Researcher: A tryptophan sits on a strand of this site, among basic and hydrophobic side chains. The target is a predicted DNA-binding protein of the MmcQ/YjbR family from Actinomycetes: MDAQKLQQIAGDCAADLPGTDLERRSAPDWDLYKVRGKVFLLMTDLPGHPVVILKADPDHAAALREQHSDITPGYHMNKTHWITVEGGGTVDEELVKELVVGSYRLVVDGLPRSLRPTGV

The starting binder is a nanobody: EVQLQASGGGLVQAGGSLRLSCAASRSVSDMLMHGWYRQAPGKQRELVASIWSDGAIKYPDSVKGRFAISRDNAENTVYLQMNSLKPEDTAVYYCNTVNGDFDEFWGQGTQVTVSS

Here is the predicted structure of the unmutated complex.
């Protein structure tokens, strides 16, 4: 899918998830989607093209990188737990949404039960 | 978990220099970014220096050429060398670090006061 559409789809999906806050940073430019202060989606153009950066289980992250040329280890992030999606390959809209929700769930599952957003 | 201790602040005359230190409780060689920020009374906290894992360094124009960030991984410490200090540099200075999961850790502030 187109890299510009990739960020739009990921951001729109993330924004609808319970308890999500968007923090926009400058110098350098990052869009950070957080739940209870923990980042689950980052978007940036810093590599010279639009990317989406998401958390995944290490085994799932490795499988995704083997299956998709447009999925690489997390840009500037922990390479075991984070992936970068660049677009222009085999990743489609449905997979992007799945990855965003998966990242959100991983982060929420790491929260104390009392801090989790309602309905999750 | 990383605990940060900022130190090296004090009173200095305009034109003077100070070196701030940000000591970490453990190794910081695997951190994504280290930053120095300042907050003057009645103002928002602003970035004054950052150093990234790939070696990139950023400064705002207000301090560029006067401030220098560096790190010493063997000592788990990040430094801010501040030269040619001006009264408008008066602020509480804070350091932070960001790990590979984008978790942010902040130190306590250290006061820098530049007299005219």

Modeller: Every structure and binding effect here is computed, and none is measured. Numbering runs sequentially along each chain, without an antibody scheme. Each replacement is made on the incumbent, the best design so far, and judged against it.

Researcher: In the binder's CDR3, is aspartate 103 to tryptophan likely to strengthen binding?

Modeller: No, it is predicted to weaken it. Asp103 forms a salt bridge with the target's Lys38. A bulky, neutral indole cannot supply that charge pairing, and the variant has no reliable placement on the target.

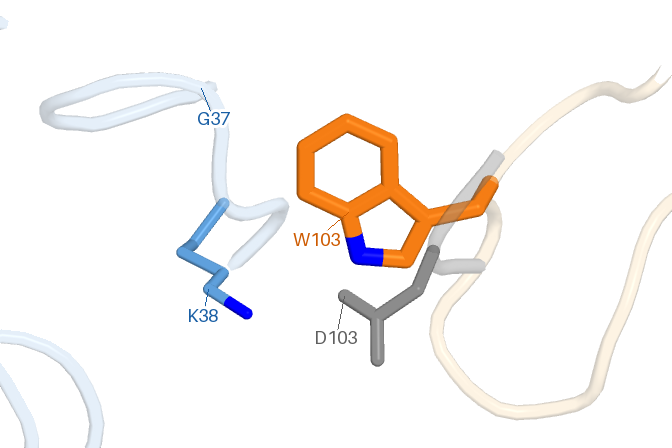
Aspartate 103 to tryptophan beside target Gly37 and Lys38, with the old side chain gray, the new one orange and target residues blue. In every panel, a dashed line is a polar contact in that particular model; the text goes by what most predictions agree on, which may be fewer bonds.

Researcher: Is binding worse or better with phenylalanine 102 to tryptophan?

Modeller: Neither; predicted binding is about the same, so phenylalanine stays. It rests against the target's Arg25, Leu32, Val39, Leu42 and Met77. Tryptophan keeps the four hydrophobic partners and trades Arg25 for Trp30, suggesting that this patch accepts either aromatic ring.

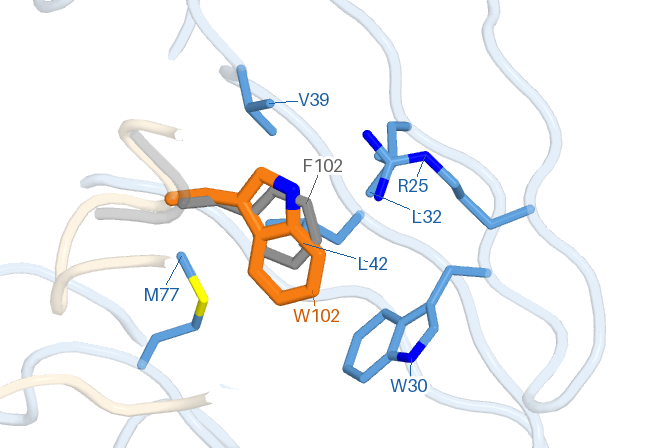
Phenylalanine 102 to tryptophan, with target Arg25, Trp30, Leu32, Val39, Leu42 and Met77.

Researcher: What consequence does phenylalanine 102 to alanine have?

Modeller: Predicted binding becomes weaker. No dependable bound arrangement emerges, but a lone methyl group presumably leaves bare much of the hydrophobic patch that the ring covers.

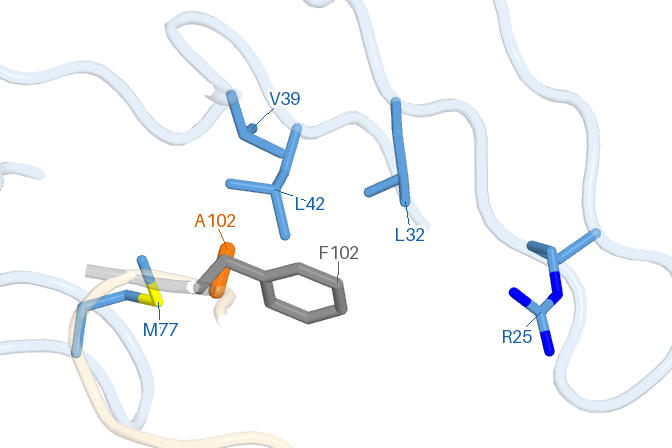
Phenylalanine 102 to alanine, with target Arg25, Leu32, Val39, Leu42 and Met77.

Researcher: How does aspartate 103 to leucine alter recognition of the target?

Modeller: Modelled recognition worsens, and the binder's position is uncertain. Leucine is close to aspartate in shape but uncharged, which points to the missing bridge to target Lys38 as the cause.

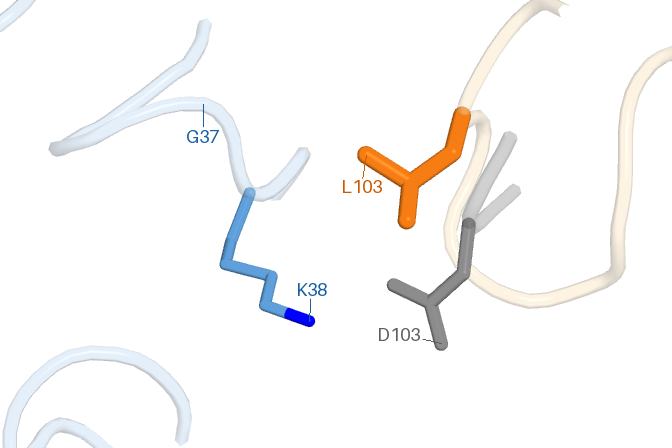
Aspartate 103 to leucine, with target Gly37 and Lys38.

Researcher: Evaluate phenylalanine 102 to proline: better binder, worse binder, or equivalent?

Modeller: A worse binder, by prediction, with no trustworthy pose. Proline lacks the aromatic ring's reach across the target's hydrophobic patch, and its constrained backbone may also distort the loop.

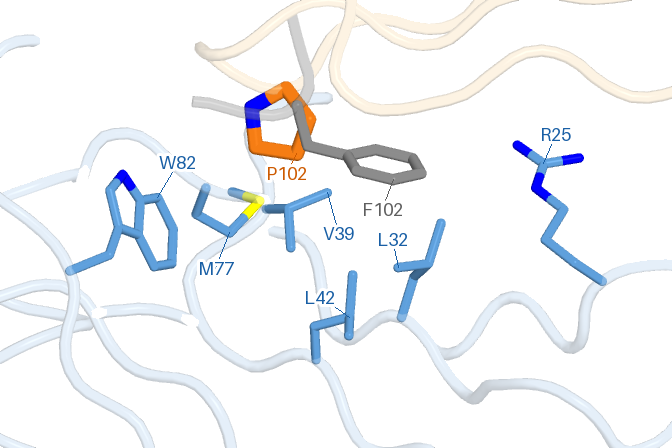
Phenylalanine 102 to proline, with target Arg25, Leu32, Val39, Leu42, Met77 and Trp82.

Researcher: Does asparagine 96 to glutamate, at the base of CDR3, help or hurt?

Modeller: It helps predicted binding, and Glu96 enters the incumbent. Asparagine has no consistent partner on the target, whereas the longer, negatively charged glutamate makes a salt bridge with Arg25. The binder's framework Tyr37 also gains a hydrogen bond to that arginine, whose guanidinium group can serve several acceptors at once.

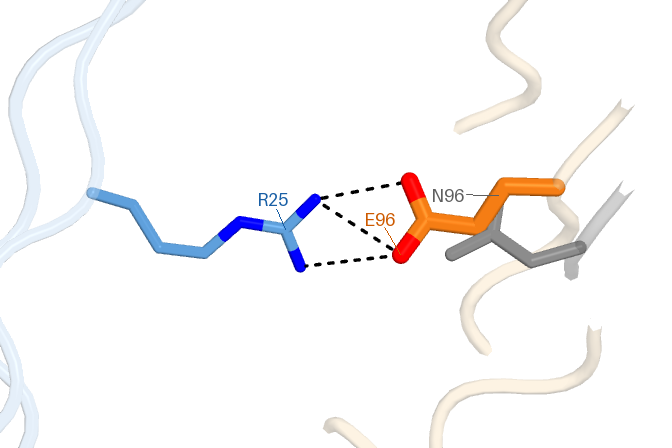
Asparagine 96 to glutamate, with target Arg25.

Researcher: Is aspartate 101 to alanine, also in CDR3, likely to strengthen binding?

Modeller: No, weaker binding is expected. Asp101 hydrogen-bonds to the target's Trp82, and alanine's side chain has no acceptor. That is a plausible cause, though the variant's contacts cannot be read reliably.

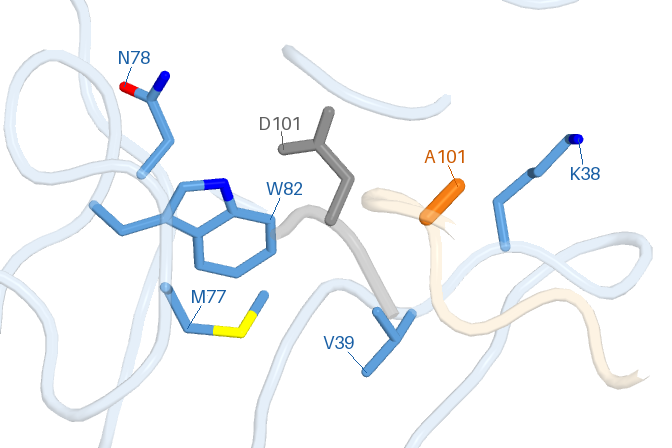
Aspartate 101 to alanine, with target Lys38, Val39, Met77, Asn78 and Trp82.

Researcher: In CDR2, is binding worse or better with tryptophan 52 to phenylalanine?

Modeller: Better in the prediction, so Phe52 is carried forward with Glu96. The tryptophan lies against the target's Pro28, Trp30 and His76. Phenylalanine keeps Pro28 and His76 and exchanges Trp30 for Leu46, while the binder's Met33 now meets Pro28 too. The smaller ring may let neighbouring loops settle more comfortably.

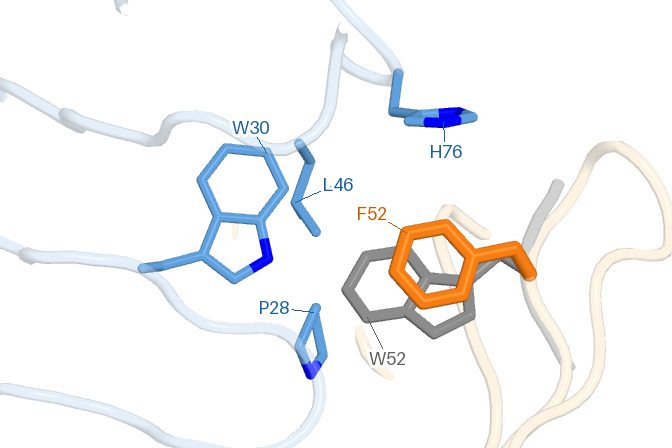
Tryptophan 52 to phenylalanine, with target Pro28, Trp30, Leu46 and His76.

Researcher: What does aspartate 103 to glycine do to binding?

Modeller: Computed binding becomes far weaker, and no convincing pose remains. Glycine removes the carboxylate that pairs with target Lys38, and its flexibility may also loosen CDR3.

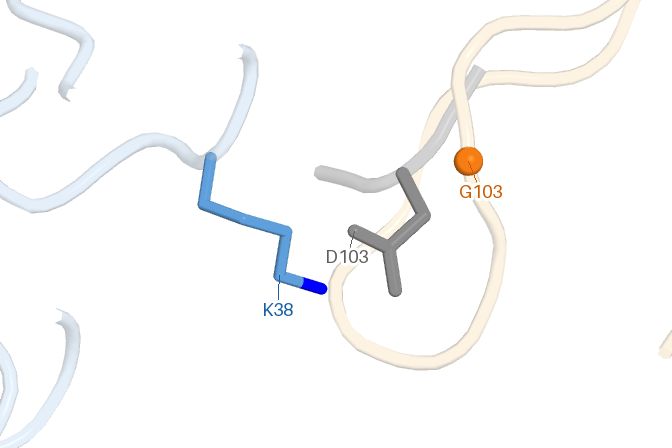
Aspartate 103 to glycine, overlaid on the earlier design's pose, with target Lys38.

Researcher: How does aspartate 101 to phenylalanine alter recognition?

Modeller: Recognition is predicted to worsen. The ring touches the target's Lys55, Asn78, His81 and Trp82, but gives up the hydrogen bond to Trp82. In these fairly polar surroundings, broader contact apparently cannot make up for losing the carboxylate.

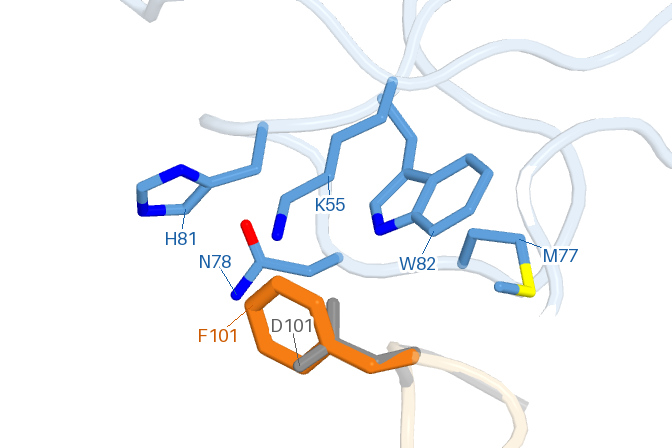
Aspartate 101 to phenylalanine, with target Lys55, Met77, Asn78, His81 and Trp82.

Researcher: Does aspartate 101 to leucine give a better, worse or equivalent binder?

Modeller: A far worse one, as modelled. Leucine's side chain cannot hydrogen-bond to target Trp82 either. With its placement unresolved, contacts do not explain why the penalty is so large.

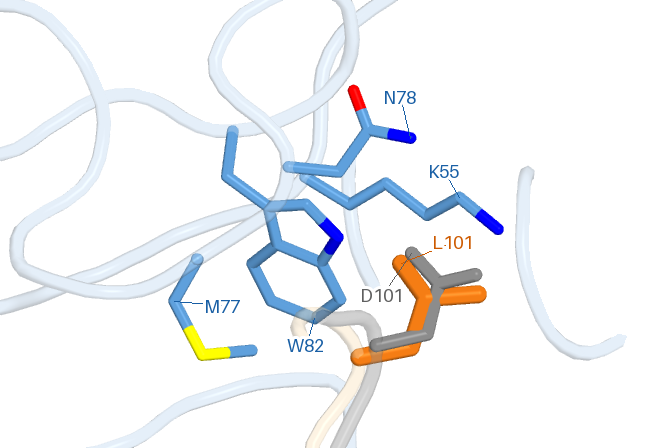
Aspartate 101 to leucine, overlaid on the earlier design's pose, with target Lys55, Met77, Asn78 and Trp82.

Researcher: This round is in CDR1. Does methionine 33 to glutamate help or hurt?

Modeller: It hurts predicted binding. Methionine's contact with target Pro28 gives way to a salt bridge with Arg25. That arginine already pairs with the binder's Glu96 and Glu104, so another acid may crowd like charges together while sacrificing nonpolar contact.

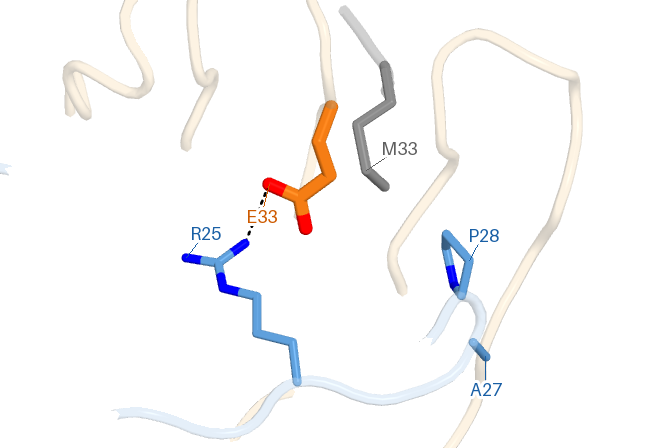
Methionine 33 to glutamate, with target Arg25, Ala27 and Pro28.

Researcher: Is methionine 33 to tyrosine likely to strengthen binding?

Modeller: Yes, the predicted gain is large, and Tyr33 joins the incumbent. Like methionine, it lies against target Pro28, but offers a flat aromatic face, which suits a proline ring. The pose also shifts. The binder's Leu32 gains the target's Trp30 and Tyr75, and binder Tyr37 hydrogen-bonds to the backbone of target Ala27.

In exchange, binder Phe52 leaves target Leu46, binder Ser53 loses a hydrogen bond to the side chain of target His76, and binder Gly100 loses its backbone bond to target Asn78. The benefit may come from this whole reseating as much as from the ring's own contact.

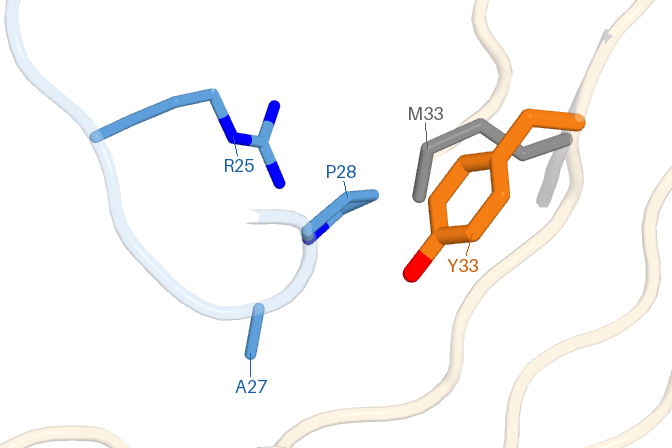
Methionine 33 to tyrosine, with target Arg25, Ala27 and Pro28.

Researcher: Is binding worse or better with serine 53 to glutamine in CDR2?

Modeller: Neither; it is computed to be about the same, and serine stays. Serine's hydrogen bond to the backbone of target His76 is exchanged for glutamine's contact with Met77, apparently an even trade.

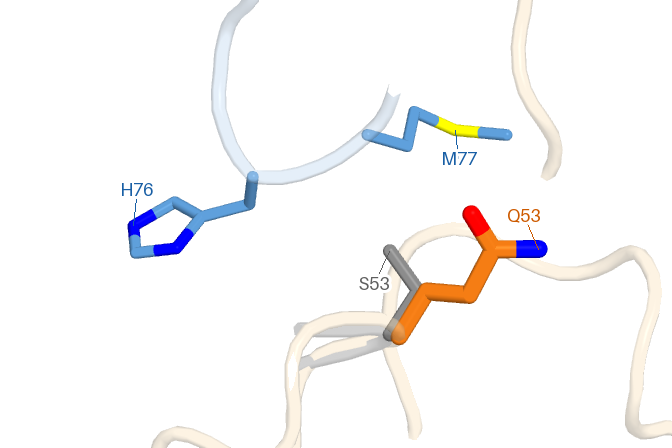
Serine 53 to glutamine, with target His76 and Met77.

Researcher: What consequence does aspartate 54 to histidine have?

Modeller: Predicted binding becomes much weaker. Asp54 both touches and hydrogen-bonds to target His76, while histidine only touches it. Binder Ser53 also loses its bond to that residue's backbone, and binder Leu32 parts from target Tyr75. The small acid seems to hold CDR2 in register with this target loop.

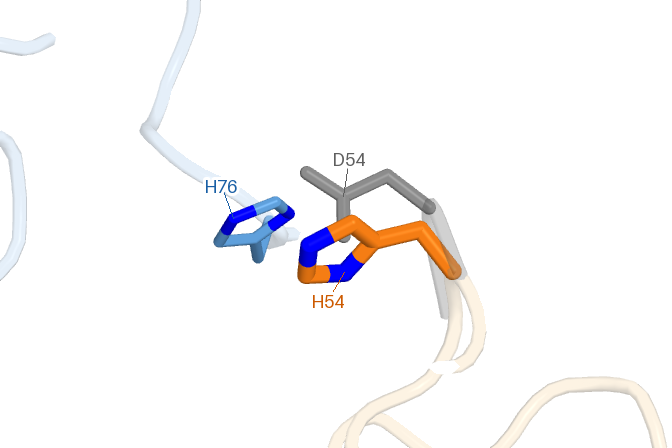
Aspartate 54 to histidine, with target His76.

Researcher: How does phenylalanine 52 to valine alter recognition?

Modeller: Modelled recognition worsens sharply. In the incumbent, Phe52 spans the target's Pro28, Trp30, Tyr75 and His76, whereas valine reaches only Pro28. Binder Leu32 loses target Met77, and the binder's Tyr37 and Ser53 lose their hydrogen bonds to the target's backbone. Although phenylalanine improves on the larger tryptophan, valine is probably too short to fill this space.

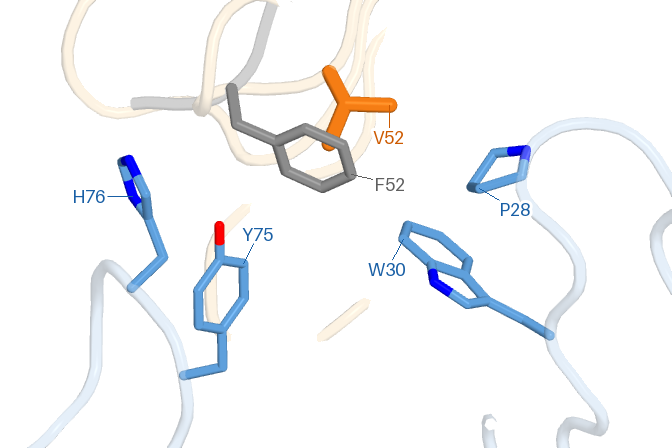
Phenylalanine 52 to valine, with target Pro28, Trp30, Tyr75 and His76.

Researcher: Which design comes out best overall?

Modeller: The one combining asparagine 96 to glutamate, tryptophan 52 to phenylalanine and methionine 33 to tyrosine. It is predicted to bind far better than the start, and its interface is modelled with confidence. Its sequence is: EVQLQASGGGLVQAGGSLRLSCAASRSVSDMLYHGWYRQAPGKQRELVASIFSDGAIKYPDSVKGRFAISRDNAENTVYLQMNSLKPEDTAVYYCETVNGDFDEFWGQGTQVTVSS

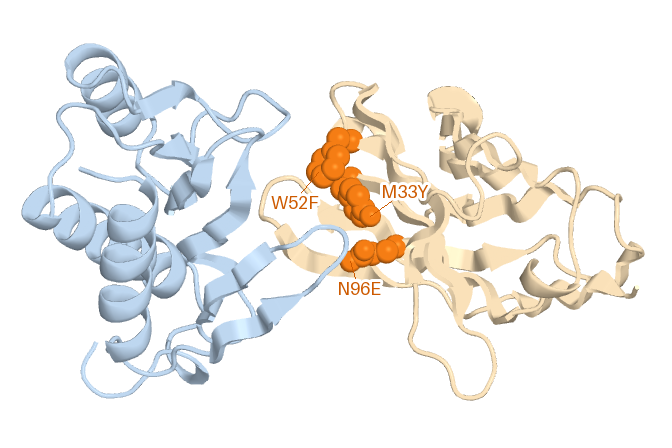
The whole final complex, with the target pale blue, the binder pale orange and side chains that differ from the start as orange spheres.

Researcher: What does this target want from a binder?

Modeller: The predictions favor well-placed acids in CDR3: Glu96 for the target's Arg25, Asp103 for its Lys38 and Asp101 for its Trp82. The binder's Glu104 bridges target Arg25 and Lys34 despite lying near Glu23, though no round tests it. In CDR2, they favor Asp54 against target His76, while position 53 accepts serine or glutamine.

They also favor aromatic rings on the nonpolar surfaces: binder Tyr33 on target Pro28, and binder Phe52 across target Pro28, Trp30, Tyr75 and His76. Binder position 102 takes phenylalanine or, in the starting design, tryptophan. In the final pose its ring meets the target's Val39, Leu42, Ile53, Tyr75 and Trp82.

On the binder, the predictions argue against removing the acids at 54, 101 and 103, putting small side chains at 52 or 102, and adding an acid at 33, even though it forms a salt bridge.